# Editing a minibinder against an HxlR-type protein

The target is an HTH hxlR-type domain-containing protein from the Terrabacteria group: MSESNPCCPIEVTLGVIGKKWTVLIIRELFDGKKRFSEIAASLPISSKLLTDRLKELEEHGIINRTIYPEIPPRVEYTLTESGLTLTSVLDALRKWGAQHYANHLCPSKNQPTE

The starting design is a 91-residue minibinder: SKEEKEVLILIIEYAIKLGAELLKEYYKYKNDPNGTEEEFRRRIRRILRRKRKDILDYLEAFYVLYPDLFKAVLGYENLEDAIKAFDSIIQ

Predicted starting complex, target first:
């Protein structure tokens, strides 16, 4: 699609964040660097799927993968500057979900009232 | 390529380092006229428990950087299965 008819911006966004778990993986990195196992522990995602998602995010320039040449080596993931700009997008998703969830509790919050 | 080969060397070096430590315990057991297999297994489990963090860090790095090789060498499709297998060994 050359200069006169660009693709829908929402389609562009979905190409980056539209797969299952991707938004939640990005969210896990908002408060700083994480190791693979830290991300894996925070989500019910298989290590194979997490690997695929992290590779895709790296290819899109959303995250950095840093390898420290220790023995054993240590691998850490961080958001890029581009990745950090997704904060407002994720906040909009959070707000929409919270507004609709006002009528339904999420499964992890279906506990007796205090 | 070059960076990948350098990191792969670090993966191999850790495996050699761990293997050397376990082999040292094996020779202690073989050379001890009063040694038992049960005592040897207890010593091995103690070493592996002490090194659990480093071994899990090793498995993670190996899996993340070389997932096809990880599966070919260790036989696990997923990192969590390899961790479960390791934890069952050190019980």
């Amino acid at each position: 699609m050359s200069e006169s008819n660009p693709c829908c911006p929402i389609e562009v966004t979905l190409g980056v964040i539209g797969k299952k778990w991707t938004v939640l993986i990005i969210r896990e990195l908002f408060d700083g660097k994480k190791r693979f196992s830290e991300i894996a522990a925070s989500l019910p995602i298989s290590s194979k799927l997490l690997t695929d998602r992290l590779k895709e995010l790296e290819e899109h320039g959303i995250i950095n993968r840093t390898i420290y040449p220790e023995i054993p080596p240590r691998v850490e993931y961080t958001l890029t500057e581009s990745g950090l700009t997704l904060t407002s997008v994720l906040d909009a998703l959070r707000k929409w979900g919270a507004q609709h969830y006002a009528n339904h509790l999420c499964p992890s919050k279906n506990q007796p009232t205090e | 390529s070059k960076e990948e080969k350098e990191v792969l060397i670090l993966i191999i070096e850790y495996a050699i380092k761990l293997g050397a430590e376990l082999l040292k315990e094996y020779y202690k057991y073989k050379n001890d006229p009063n040694g038992t297999e049960e005592e040897f297994r207890r010593r091995i489990r103690r070493i592996l428990r002490r090194k659990r963090k480093d071994i899990l860090d090793y498995l993670e790095a190996f899996y993340v950087l070389y997932p096809d090789l990880f599966k070919a060498v260790l036989g696990y499709e997923n990192l969590e299965d390899a961790i479960k297998a390791f934890d069952s060994i050190i019980q």

The target site offers a positive charge and an aromatic ring at Arg35 and Phe36, a polar patch at Ser47 and Lys48, and two strands joined by a loop carrying Pro69, Ile71, Pro72 and Pro73.

All structures and binding outcomes here are computed predictions, not measurements. Each round edits the template, meaning the best binder so far, and is compared with it.

## Round 1: E60M, L65Q, L79Y

Q: How do these edits change binding?

A: They sharply erode predicted binding. In the template, Glu60 on helix 2 forms a salt bridge with target Arg35 and hydrogen bonds to Ser37 and the Phe36 backbone. Binder Leu65 lies against the target's strands, and Leu79 against target Phe36. The variant cannot be placed reliably, and no single edit can be blamed.

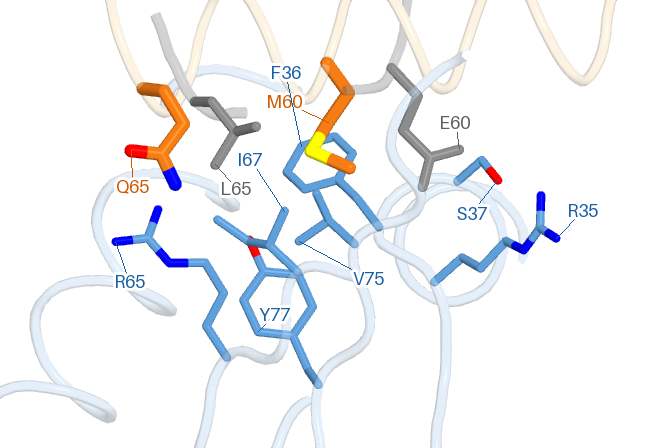
E60M and L65Q near target Arg35, Phe36 and Ile67, with old side chains gray, new ones orange and target residues blue. The close-ups each come from a single predicted structure, whose polar contacts are dashed; the text goes by what most predictions agree on, which may be fewer bonds.

## Round 2: E13M, E60T, V64W

Q: Weaker or stronger with this trio?

A: Much weaker, the prediction says. Besides replacing Glu60, it alters Glu13, which touches target Ile71, and Val64, which touches target Phe36. Tryptophan may crowd that ring, but no dependable complex emerges to show it.

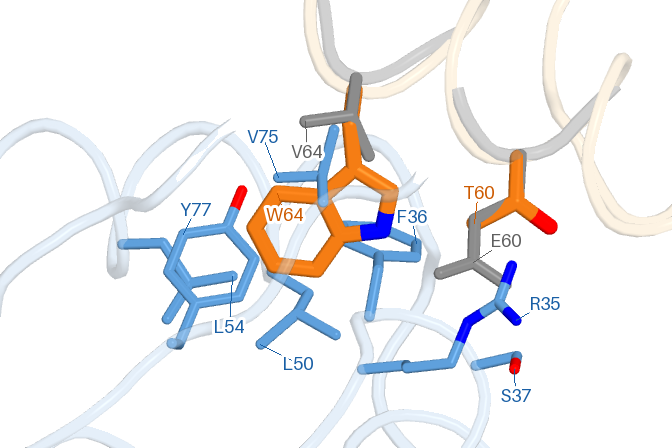
V64W and E60T, laid onto the template's pose, near target Arg35, Phe36 and Val75.

## Round 3: E60S

Q: Is E60S an improvement over the template?

A: No, predicted binding is on par. Serine gives up the salt bridge and hydrogen bonds and only grazes target Phe36 and Ser37, while binder Asp54 gains contact with target Pro72. Glutamate's bonds appear dispensable.

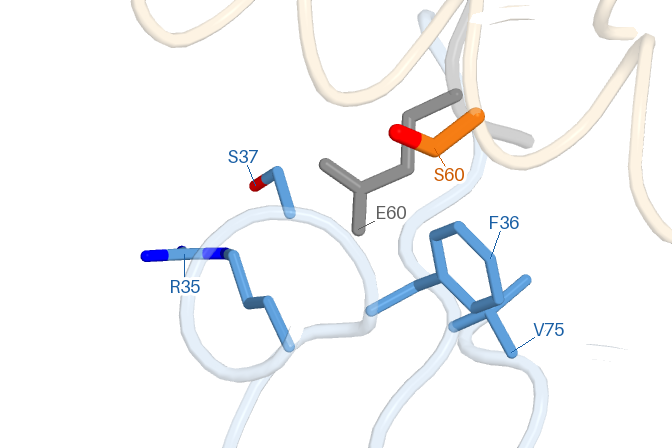
E60S beside target Arg35, Phe36 and Ser37.

## Round 4: K53T, N78Q

Q: Briefly: this pair and binding?

A: No appreciable effect is predicted. Thr53 removes a positive charge near target Arg35, and Gln78, like the loop asparagine it replaces, only brushes target Lys48. Binder Asp57 gains hydrogen bonds to target Ser37 as Glu60 loses its polar contacts, possibly an even trade.

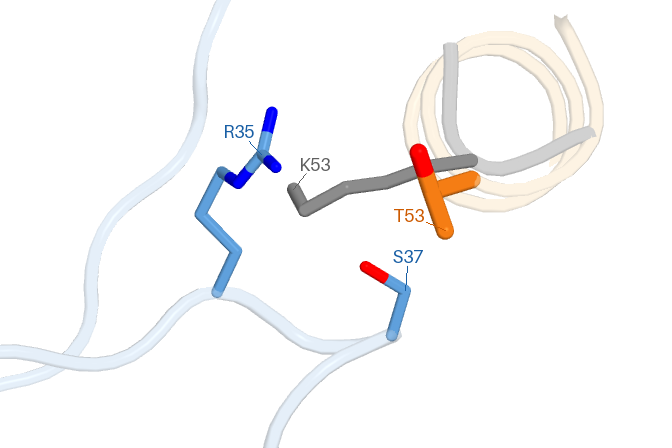
K53T near target Arg35 and Ser37, with the old binder laid onto the new pose.

## Round 5: E60K

Q: How does E60K change binding?

A: It severely erodes modelled binding, leaving no trustworthy pose. Since serine is tolerated, the lost salt bridge is unlikely to be the whole cause. More probably, target Arg35 repels the long, positive lysine.

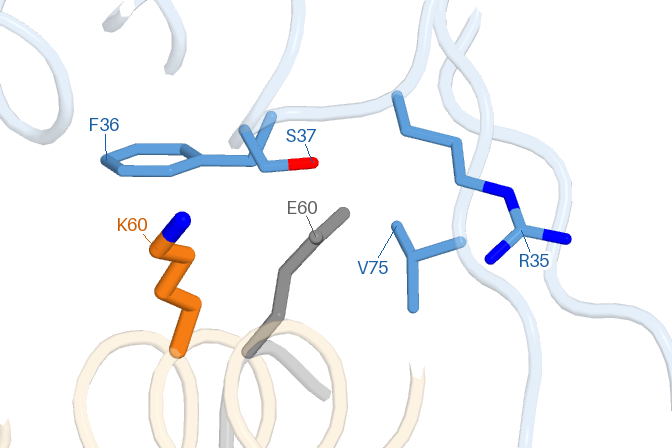
E60K beside target Arg35, Phe36 and Ser37.

## Round 6: D57Q, V64Y

Q: Weaker or stronger with these helix 2 edits?

A: Weaker, by prediction. Gln57 trades aspartate's salt bridge with target Arg35 for contact with Pro72 and a hydrogen bond to the Pro73 backbone. Tyr64 keeps target Phe36 and also reaches Tyr77, while the binder's helix 1 contacts rearrange. Either lost charge or added bulk could be responsible.

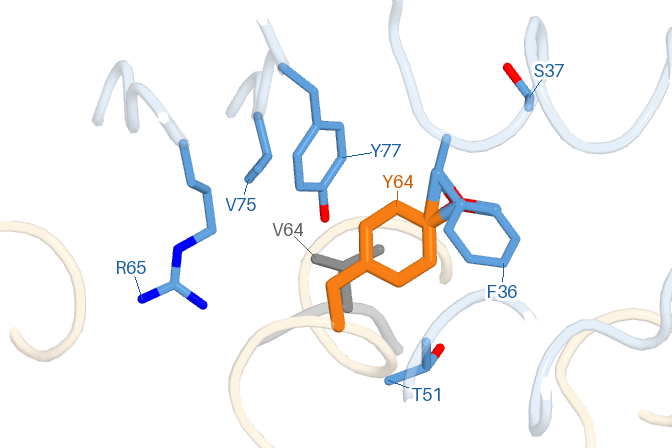
V64Y among target Phe36, Val75 and Tyr77.

## Round 7: L79T

Q: Does L79T improve on the template?

A: No, it's a predicted step backward. Leu79, on helix 4, rests against target Phe36 and hydrogen bonds through its backbone to Ser47. Threonine merely skims target Ser47, Lys48 and Thr51, and the binder shifts. Leucine's larger hydrophobic side chain probably anchors this end.

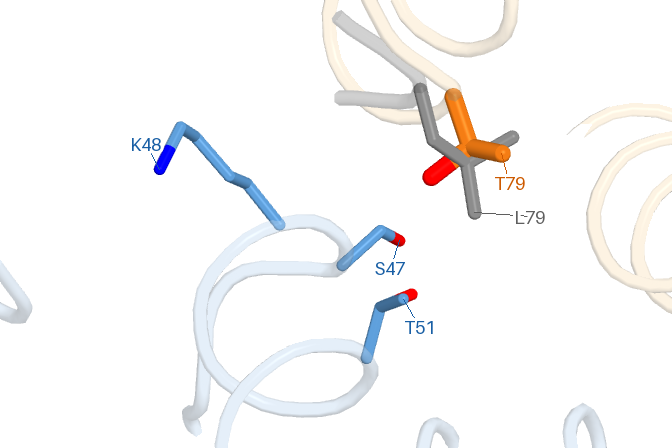
L79T near target Ser47, Lys48 and Thr51, with the old binder laid onto the new pose.

## Round 8: E60R, L65Y

Q: Briefly: what do these edits do to binding?

A: They badly impair it in the model, which finds no convincing placement. Arg60 may be repelled by target Arg35, as suspected for lysine. Tyr65 may also fit poorly where leucine meets target Arg65, Ile67 and Val75.

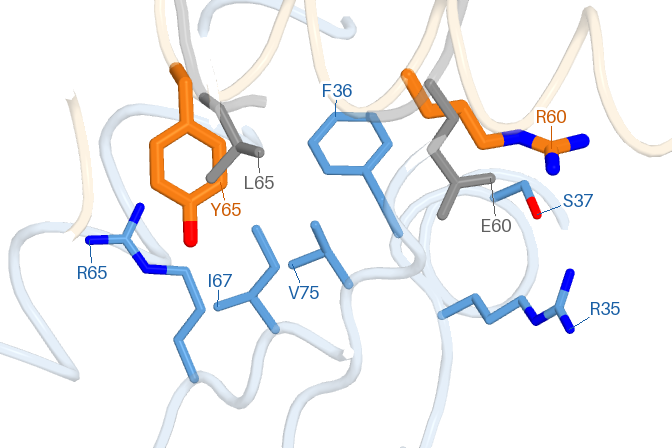
E60R and L65Y near target Arg35, Ile67 and Val75.

## Round 9: K53D

Q: How does this charge reversal change binding?

A: It leaves predicted binding about as is. Lys53 sits near the like-charged target Arg35, but aspartate forms no lasting contact in its place. The starting design remains the template.

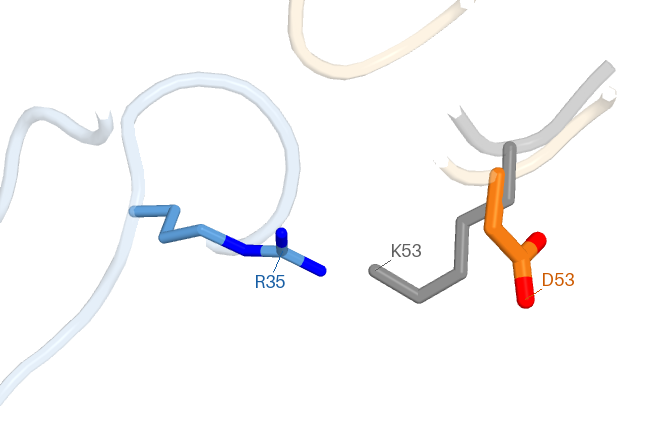
K53D with target Arg35.

## Round 10: N78L

Q: Weaker or stronger: the binder with N78L?

A: Stronger, as modelled. The loop asparagine hardly reaches target Ser47 and Lys48, whereas leucine settles against Lys48. Lysine has a long hydrocarbon stem beneath its charge, which plausibly suits a greasy neighbor. N78L joins the template.

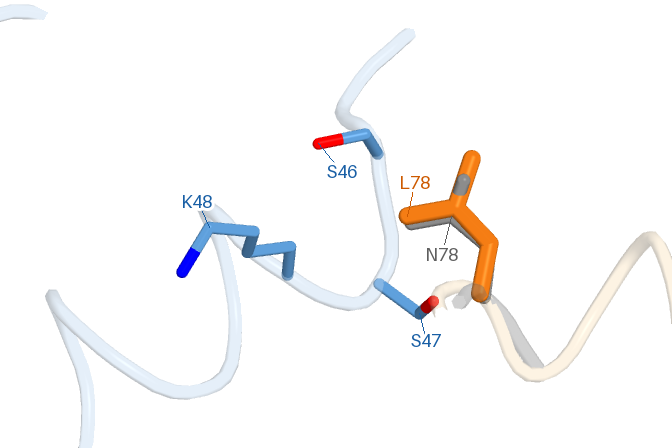
N78L beside target Ser46, Ser47 and Lys48.

## Round 11: L78Q

Q: Is L78Q an improvement over the new template?

A: No, predicted binding slips. Glutamine replaces leucine's packing with hydrogen bonds to the target backbone at Ser47 and Lys48, while binder Tyr63 and Glu80 each lose a bond to Ser47. Packing seems worth more here than another polar group, and Leu78 stays.

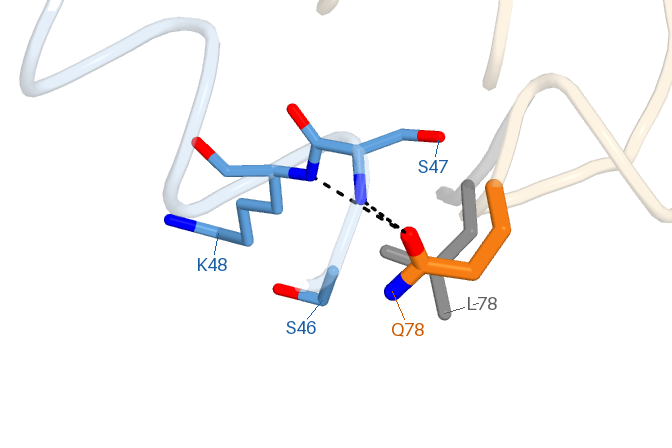
L78Q beside target Ser46, Ser47 and Lys48.

## Round 12: L10M, K53R

Q: Briefly: these two edits and binding?

A: They are expected to impair it. On helix 1, Met10 keeps leucine's contacts with target Pro69 and Pro73 but loses Ile71. Arg53 finds no stable partner. Poorer packing on the target loop is a plausible cause, though neither edit is tested alone.

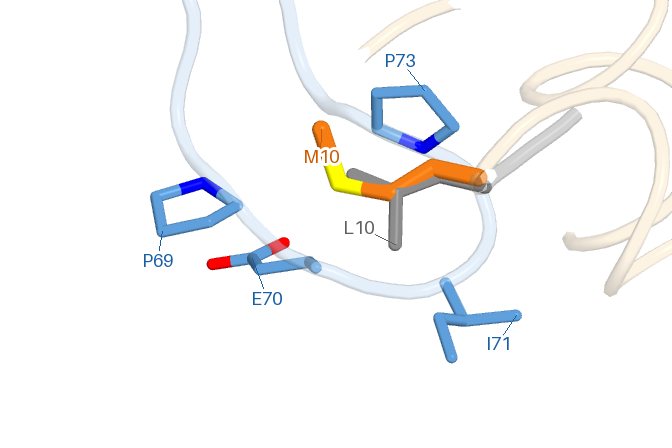
L10M near target Pro69, Ile71 and Pro73.

## Round 13: I11F, D54A

Q: How does this pair change binding?

A: It erodes computed binding. Phe11 meets target Pro73 as isoleucine does, and Ala54, like aspartate, scarcely reaches Pro72. Binder Glu77 loses a salt bridge with target Lys48, but contacts at the edited positions don't explain the decline.

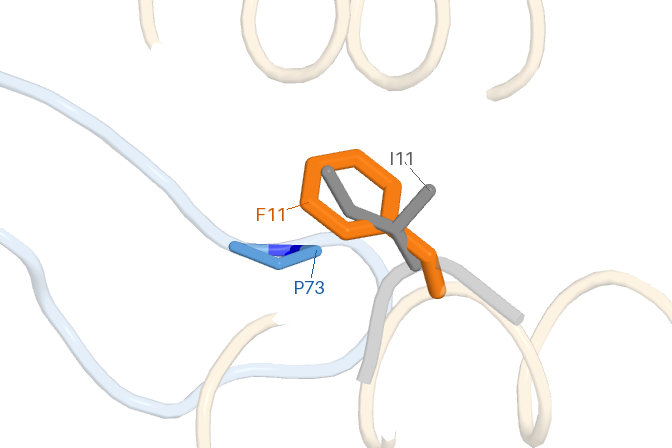
I11F beside target Pro73.

## Round 14: Y63I, E80Y

Q: Weaker or stronger with these two?

A: Far weaker, by prediction. Tyr63 lies against target Phe36 and hydrogen bonds to Ser47 and the Lys48 backbone, while Glu80 bonds to both the side chain and backbone of target Ser47. Neither replacement holds on to the target, suggesting that at least one original is important.

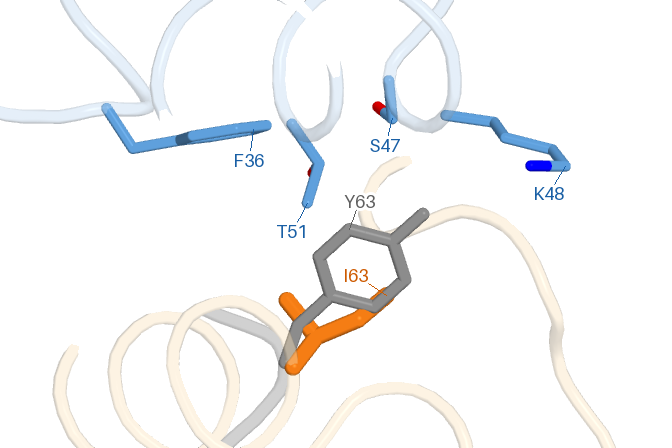
Y63I near target Phe36, Ser47 and Lys48.

## Round 15: D54T, Y58L

Q: Is this variant an improvement over the template?

A: Yes, a predicted improvement. Thr54 stays at the fringe of target Pro72, while Leu58 trades tyrosine's contact with Pro72 for Pro73. On binder helix 1, Glu3 and Glu4 reach target Ile67, and Glu4 pairs with target Arg65, as Val7, Leu10 and Ile11 give up contacts. The credit cannot be divided, and both edits carry forward.

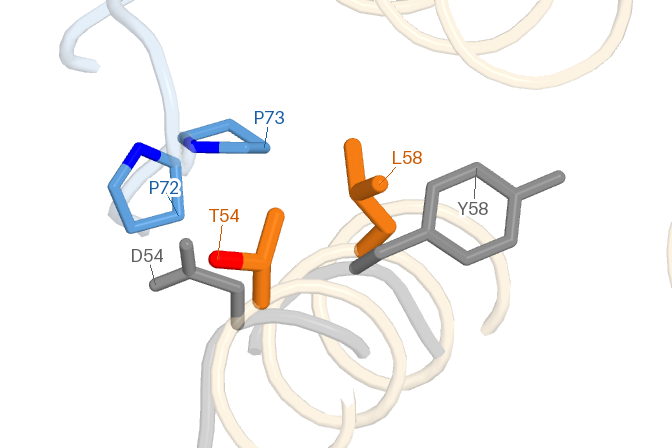
Y58L and D54T beside target Pro72 and Pro73.

## Round 16: D57A, L58Y, E77D

Q: Briefly: this trio and binding?

A: It improves predicted binding. Ala57 gives up the salt bridge with target Arg35 but still touches Pro72. The restored Tyr58 spans target Pro72 and Pro73, where leucine meets only Pro73; aromatic rings often pack well on proline. Asp77 turns glutamate's packing against target Lys48 into a salt bridge. Any of these could contribute, and all three enter the template.

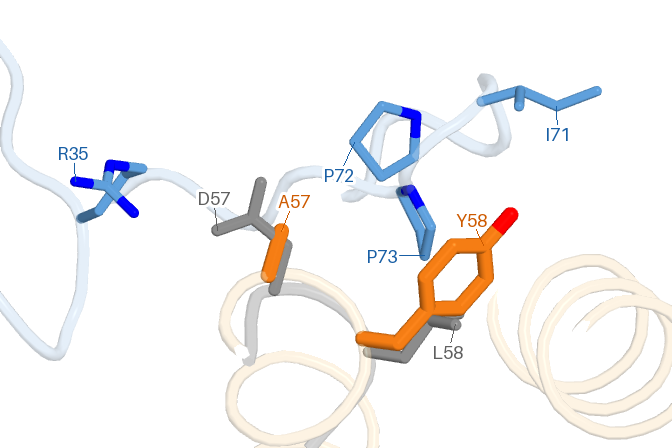
D57A and L58Y near target Arg35, Pro72 and Pro73.

## Round 17: E3R, L10Q, E80D

Q: How do these three edits change binding?

A: They greatly erode modelled binding. Arg3 gains a bond to the target's Ile67 backbone but leaves Pro69. Gln10 swaps packing across target Pro69, Glu70 and Ile71 for a hydrogen bond to the Pro69 backbone. The shorter Asp80 holds the side chain of target Ser47 but not its backbone, and binder Tyr63, Asp77 and Leu79 also lose polar contacts. Both ends of the interface seem to suffer.

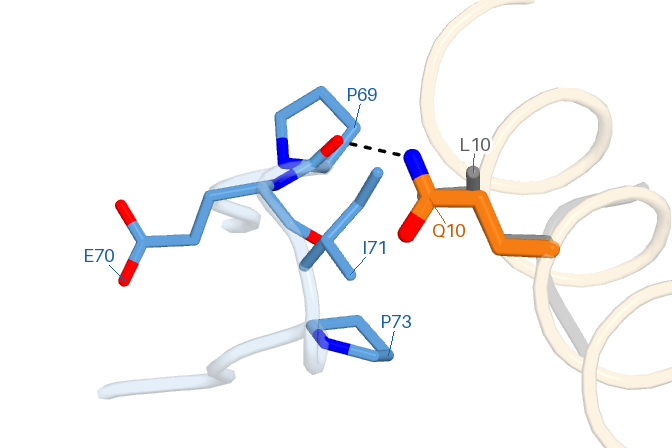
L10Q near target Pro69, Glu70 and Ile71.

## The best design: D54T, D57A, E77D, N78L

The round 16 variant ranks highest, with a confidently modelled interface and far better predicted binding than the start.

Its sequence: SKEEKEVLILIIEYAIKLGAELLKEYYKYKNDPNGTEEEFRRRIRRILRRKRKTILAYLEAFYVLYPDLFKAVLGYDLLEDAIKAFDSIIQ

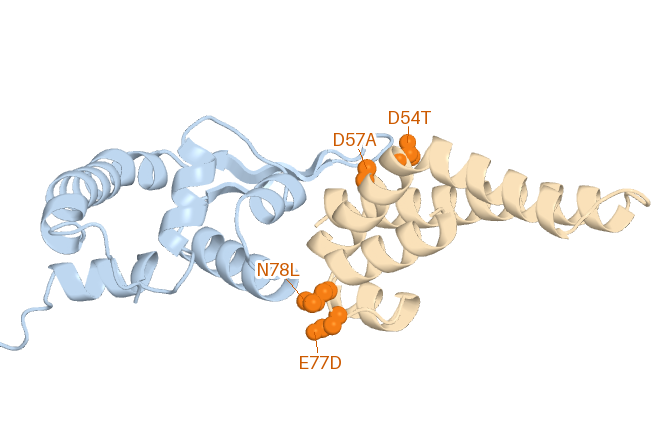
The final complex, with the target pale blue, the binder pale orange and side chains that differ from the start as orange spheres.

## What this target wants

The predictions favor hydrophobic cover for target Phe36, supplied by binder Tyr63, Val64 and Leu79, with Leu65 on the neighboring strands. Target Ser47 takes hydrogen bonds from binder Tyr63 and Glu80. Target Lys48 suits a nonpolar partner, Leu78, alongside an acidic one, Asp77. Along the target's proline-rich loop, the favored design packs Val7, Leu10, Tyr58 and the small Ala57 and Ala61, while its Glu4 pairs with target Arg65.

Binder position 60 accepts glutamate or serine, but the predictions argue against a positive charge there, close to target Arg35. They also disfavor polar replacements for Leu78 and Leu79. More tentatively, since the evidence comes from combined edits, they discourage bulky aromatics at binder positions 64 and 65 and replacing Leu10, Tyr63 or Glu80.